Mutating an antibody Fv against a LexA repressor DNA-binding domain

The target was the LexA repressor DNA-binding domain-containing protein from a Planctomycetota bacterium.

Target sequence: MARPLKDNQMHTLRFIYDYIKSNDCAPKRKEIAKVFGISLVAVHYRIHYLFDHGYLRESEASQWGRTISLTEKGILACEGDE

Starting heavy and light chains, each numbered sequentially: VH: DVQLQESGPSLVKPSQTLSLTCSVTGDTIRLRGWSWIRKFPGNRLEYMGYVNYSGGTGYNPSLKSRISITRDTSKNQYYLDLNSVTTEDTATYYCANSRHDYWGQGTLVTVSA VL: DIVLTQSPATLSVTPGNSVSLSCRASQSLGNVLHWYQQKSHESPRLLIKYALVLMSGIPSRFSGSGSGTDFTLSINSVETEDFGMYFCQQEHNRLYTFGGGTKLEIK

Every structure and binding outcome here was predicted by computation, and none was measured in an assay.

Step 1. We began with light Y50G in CDR-L2. The tyrosine lay against target R14, F15, D18, V35 and F36, hydrogen-bonding to D18 and the F15 backbone. The result was a large predicted loss, and the starting design remained our template, the best so far. The variant could not be placed reliably on the target, probably because glycine left a central patch uncovered.

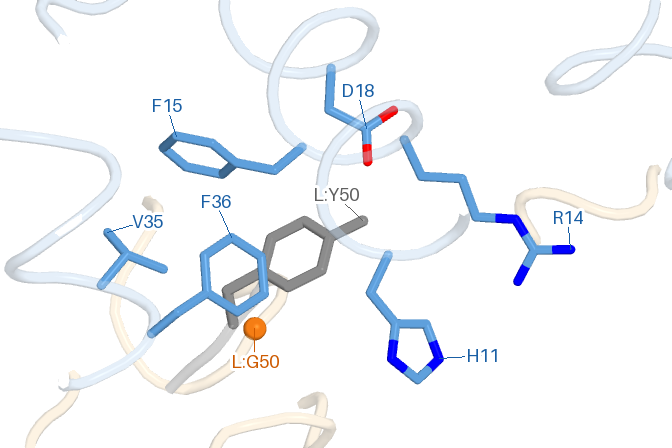
Light Y50G laid onto the earlier pose near target H11, R14, F15, D18, V35 and F36, with the old side chain gray, the new orange and the target blue. Here and below, any dashes link polar atoms that lie close in one sampled model; the description keeps to bonds found in a majority of the models.

Step 2. Further along that loop came light L52F, where the leucine only grazed target K34 and V35. Predicted binding was essentially unchanged, so the template stood. The ring rested more fully on both residues, but light K49 lost its packing against target D18, which may have offset any benefit.

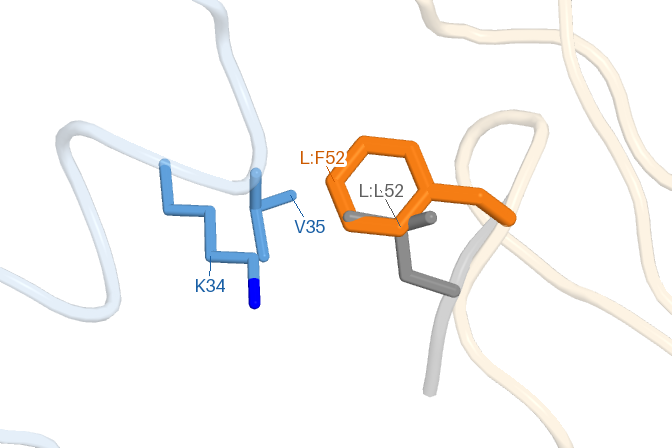
Light L52F beside target K34 and V35.

Step 3. Heavy S98R, in CDR-H3, replaced a serine that touched and hydrogen-bonded to target D81. This mutation was predicted to improve binding and entered the template. Arginine formed a salt bridge with D81, and heavy R32 gained one with target E79. A positive charge seemed well suited to the target's acidic tail.

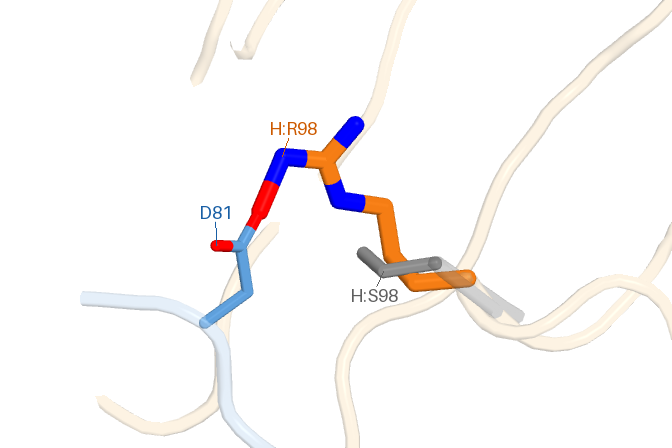
Heavy S98R beside target D81.

Step 4. Back in CDR-L2, we tried light V53L, at a valine that just brushed target F15 and V35. It brought a predicted gain and was carried forward. Leucine settled against target F15, D18 and Y19, its extra length presumably burying helix surface beyond valine's reach. Elsewhere, light E91 gained a backbone hydrogen bond with target H11, and light R94 a salt bridge with target D7.

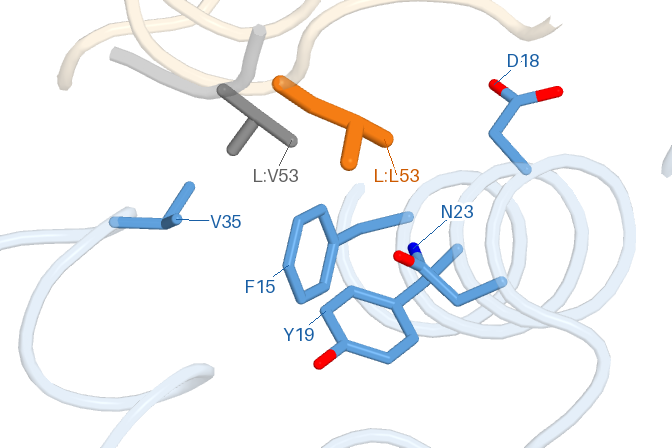
Light V53L with target F15, D18, Y19, N23 and V35.

Step 5. Heavy H100F changed a CDR-H3 histidine that had no lasting contact with the target. It was predicted to impair binding, and we left it behind. Phenylalanine found no partner either, so the effect was probably indirect: heavy R99 lost its salt bridge with target E79, and both it and heavy R98 came near the positive target R14.

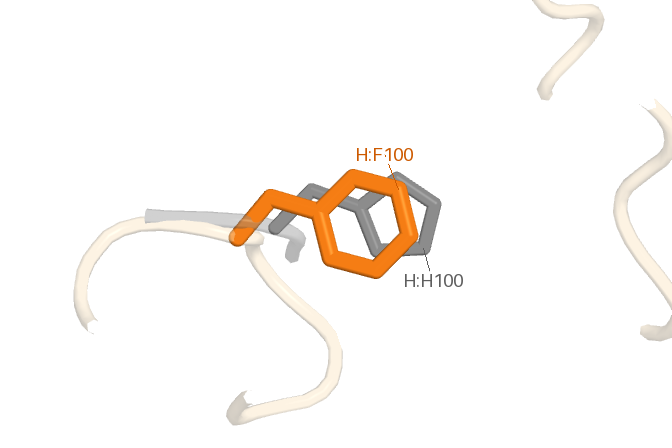
Heavy H100F, with no target residue close enough to draw.

Step 6. Next was heavy G33R in CDR-H1, where glycine's backbone hydrogen-bonded to that of target E79. A large predicted loss followed, and glycine stayed. Arginine kept that bond and added a salt bridge with target E82, but heavy R98 lost its bridge with target D81. Making room for a side chain apparently disturbed the fit around the tail.

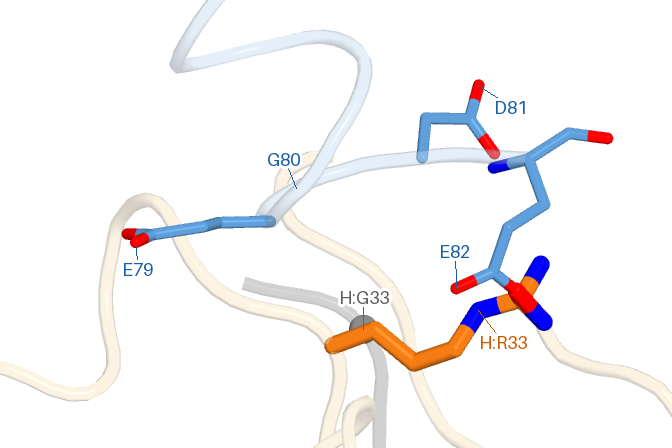
Heavy G33R with target E79, G80, D81 and E82.

Step 7. In CDR-L3, light H92K replaced a histidine at the fringe of target D7 and H11. The prediction hardly moved, and the template was unaltered. Lysine remained just as peripheral, apparently finding no use for its charge, while light R94 lost its bridge with D7.

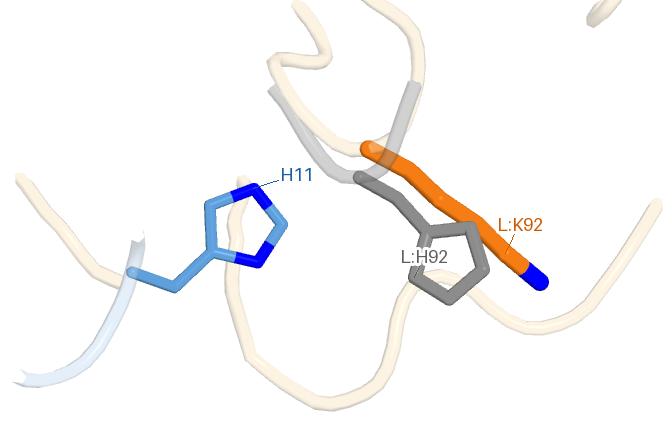
Light H92K beside target H11.

Step 8. Light M55L altered a CDR-L2 methionine that only skimmed target S22. Predicted binding held level, so we kept the template. Leucine made the same marginal contact. Light S56 gained a backbone hydrogen bond with S22, while light Y50 lost its bonds to target F15 and D18, perhaps an even trade.

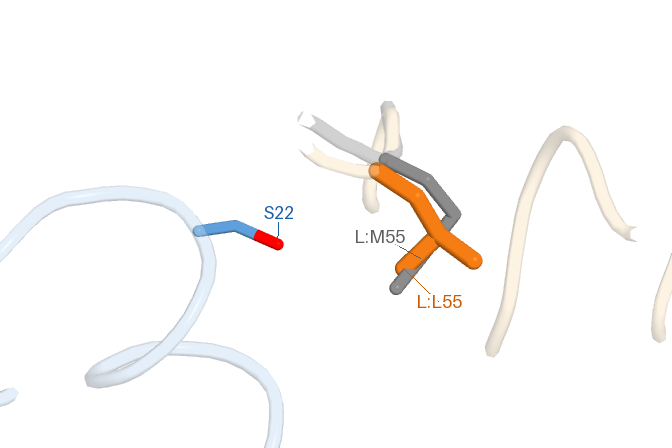
Light M55L beside target S22.

Step 9. We then took heavy N52D in CDR-H2, where asparagine sat in faint contact with target G80 and D81. This was predicted to impair binding severely and was dropped. Aspartate made similarly faint contacts, but heavy R32 and R99 lost their salt bridges with target E79. The side chains are nearly identical in shape, so repulsion from the acidic tail was the likely cause.

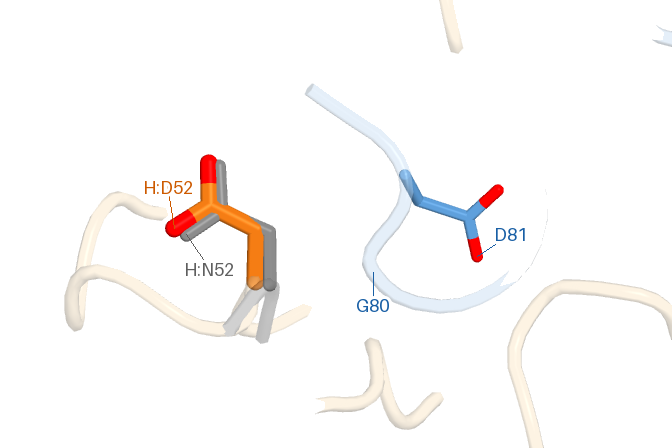
Heavy N52D beside target G80 and D81.

Step 10. Heavy R98E reversed the charge of the arginine paired with target D81. The predicted loss was large, and arginine remained. Glutamate still lay against D81, now acid against acid, and a new bridge from light R94 to D81 did not compensate. With serine between the extremes, the series suggested a preference for positive charge.

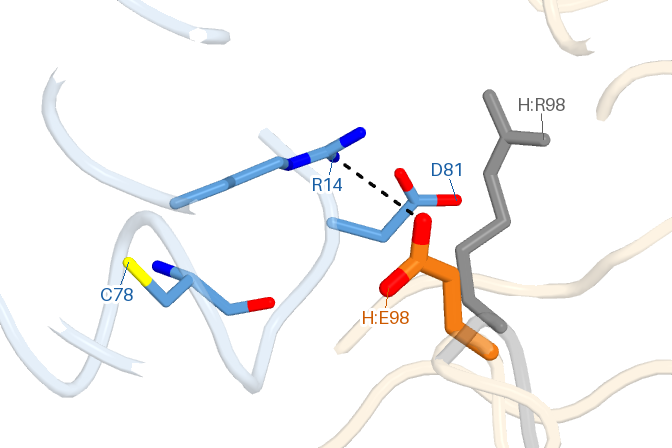
Heavy R98E with target R14, C78 and D81.

Step 11. Here we combined heavy L31P + R32L + R98Q. In CDR-H1, L31 had rested on target L76 and R32 had bridged to target E79, while R98 had bridged to target D81. Together they gave a large predicted loss, and none was kept. Proline touched target I75 and L76, leucine lay against E79, and glutamine only grazed E79 and G80. The salt bridges vanished, as did the backbone bonds from heavy G33 and Y53 to the tail. Lost charge and a reshaped loop could both have contributed, and no mutation could be singled out.

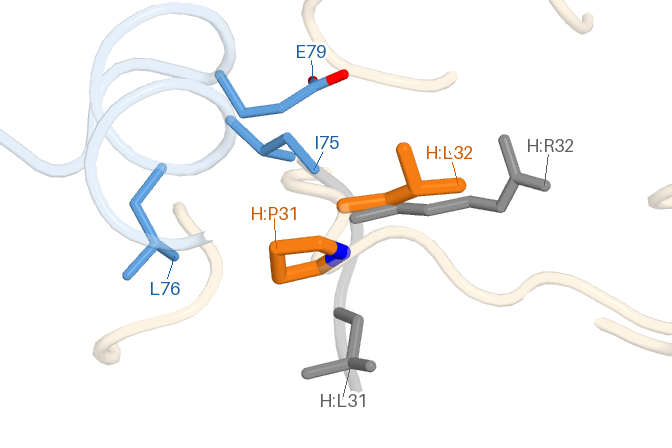
Heavy L31P + R32L near target I75, L76 and E79, with the old binder laid onto the new pose.

Step 12. Light V32F, in CDR-L1, enlarged a valine that sat against target H11. It was predicted to impair binding, leaving the template as before. The ring reached target F36 as well, but light Y50 and E91 lost hydrogen bonds and light R94 its bridge with target D7. The added bulk may have nudged these neighbors out of position.

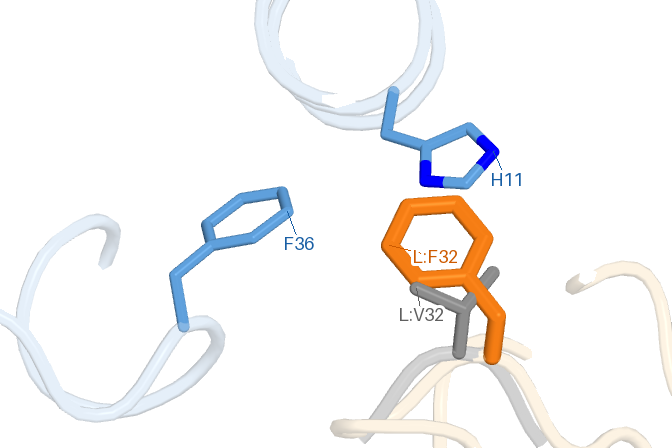
Light V32F beside target H11 and F36.

Step 13. Our next combination was heavy G33D + Y50F + S54T. G33 made the backbone bond with target E79; in CDR-H2, Y50 brushed target D81 and S54 had no consistent contact. The set produced a large predicted loss and was discarded. No dependable bound arrangement emerged. An aspartate crowded against the acidic tail was a plausible cause, although it was never tested alone.

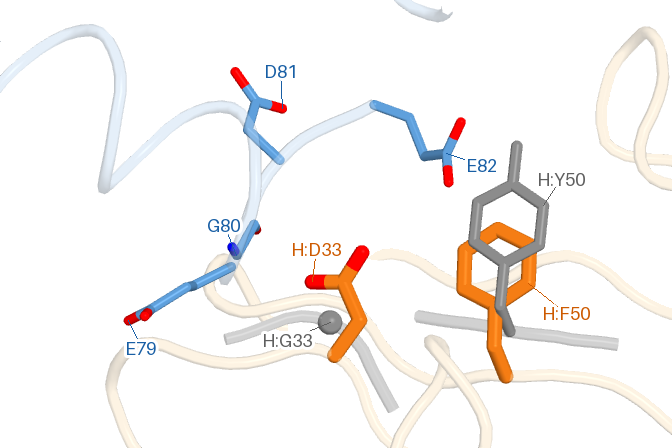
Heavy G33D + Y50F with target E79, G80, D81 and E82.

Step 14. Heavy G33L placed an uncharged side chain at that same backbone contact with target E79. It was predicted to impair binding sharply, so glycine stayed. The placement on the target was again uncertain. Since basic, acidic and hydrophobic replacements had all accompanied large losses, the position probably needed glycine's small size or backbone freedom.

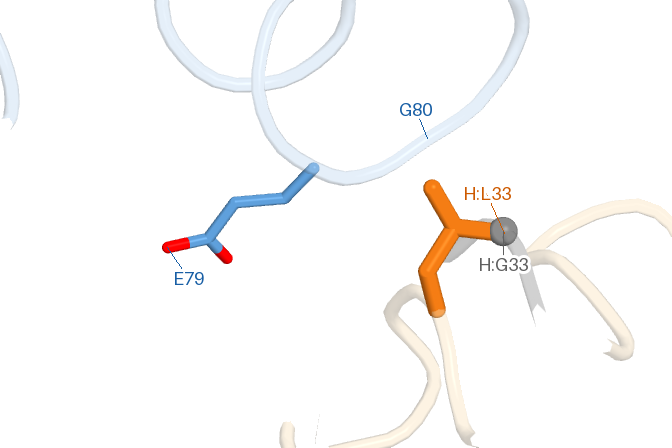
Heavy G33L beside target E79 and G80.

Step 15. Heavy L31A shortened the leucine resting on target L76. The outcome was a large predicted loss, and the template held. Alanine scarcely reached target L76, E79 and G80, and heavy R99 lost its hold on E79. This position seemed to need enough side chain to cover L76.

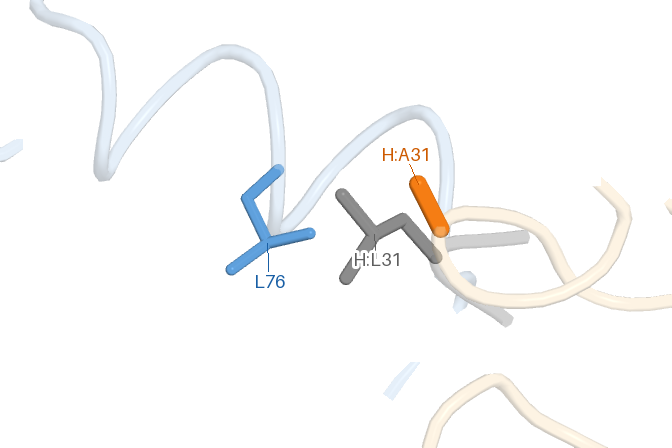
Heavy L31A beside target L76.

Step 16. We combined heavy L31R + light M55L + light H92K, replacing the leucine on target L76, the methionine skimming target S22 and the histidine near target D7 and H11. This yielded a predicted gain, and all three entered the template. Heavy R31 still lay on L76, presumably through its long aliphatic stem, while adding a salt bridge with target E72 and a backbone bond with target G80. Light L55 stayed marginal, and light K92 made a backbone hydrogen bond with H11. The light mutations had each been neutral alone, which pointed toward heavy L31R, but it was not tested separately.

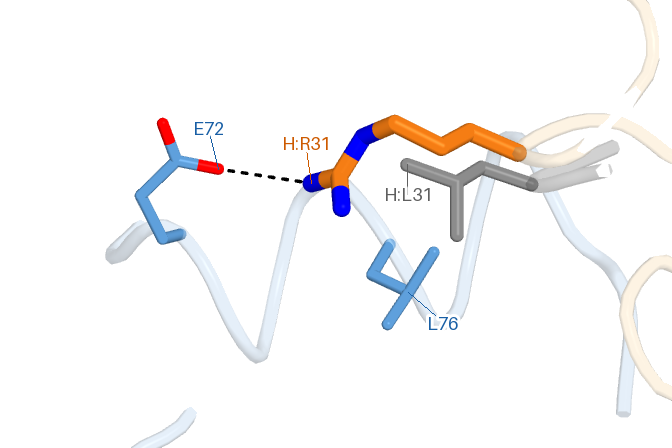
Heavy L31R beside target E72 and L76.

That template was the best design overall, with a large predicted gain over the start and a confidently modelled interface. It carried heavy L31R + S98R and light V53L + M55L + H92K.

Final sequences: VH: DVQLQESGPSLVKPSQTLSLTCSVTGDTIRRRGWSWIRKFPGNRLEYMGYVNYSGGTGYNPSLKSRISITRDTSKNQYYLDLNSVTTEDTATYYCANRRHDYWGQGTLVTVSA VL: DIVLTQSPATLSVTPGNSVSLSCRASQSLGNVLHWYQQKSHESPRLLIKYALLLLSGIPSRFSGSGSGTDFTLSINSVETEDFGMYFCQQEKNRLYTFGGGTKLEIK

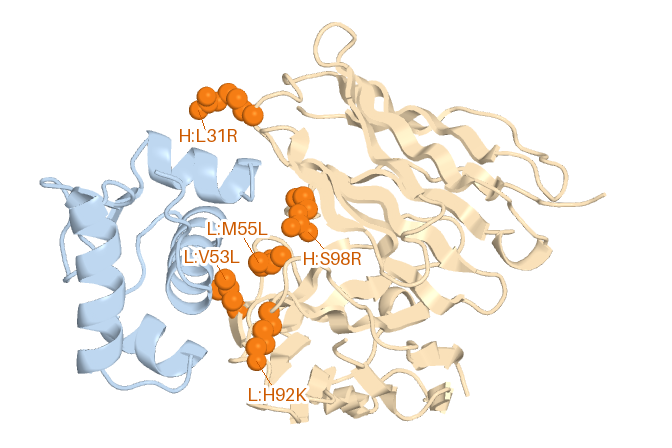
The whole final complex, with the target pale blue, the binder pale orange and side chains that differ from the start as orange spheres.

So what did this target want? Along its acidic end, from E72 to E82, the predictions favored arginine at heavy 98 to pair with D81, and a long side chain at heavy 31 to cover L76, with arginine also reaching E72. They favored glycine at heavy 33, which, together with heavy Y53, held the tail through backbone hydrogen bonds.

On the helical face around target F15, D18 and V35, they favored keeping tyrosine at light 50, leucine at light 53 to reach Y19, and compact valine at light 32 against H11. Salt bridges from light K49 and heavy R99 to D18, light E91 to R14 and heavy D101 to K21 completed the model, although those positions were never mutated.

The predictions argued against acids at heavy 52 or 98, any of the side chains tried at heavy 33, and phenylalanine at light 32 or heavy 100. Single swaps at light 52, 55 and 92 mattered little, and an added contact was no guarantee of a predicted gain when neighboring contacts gave way.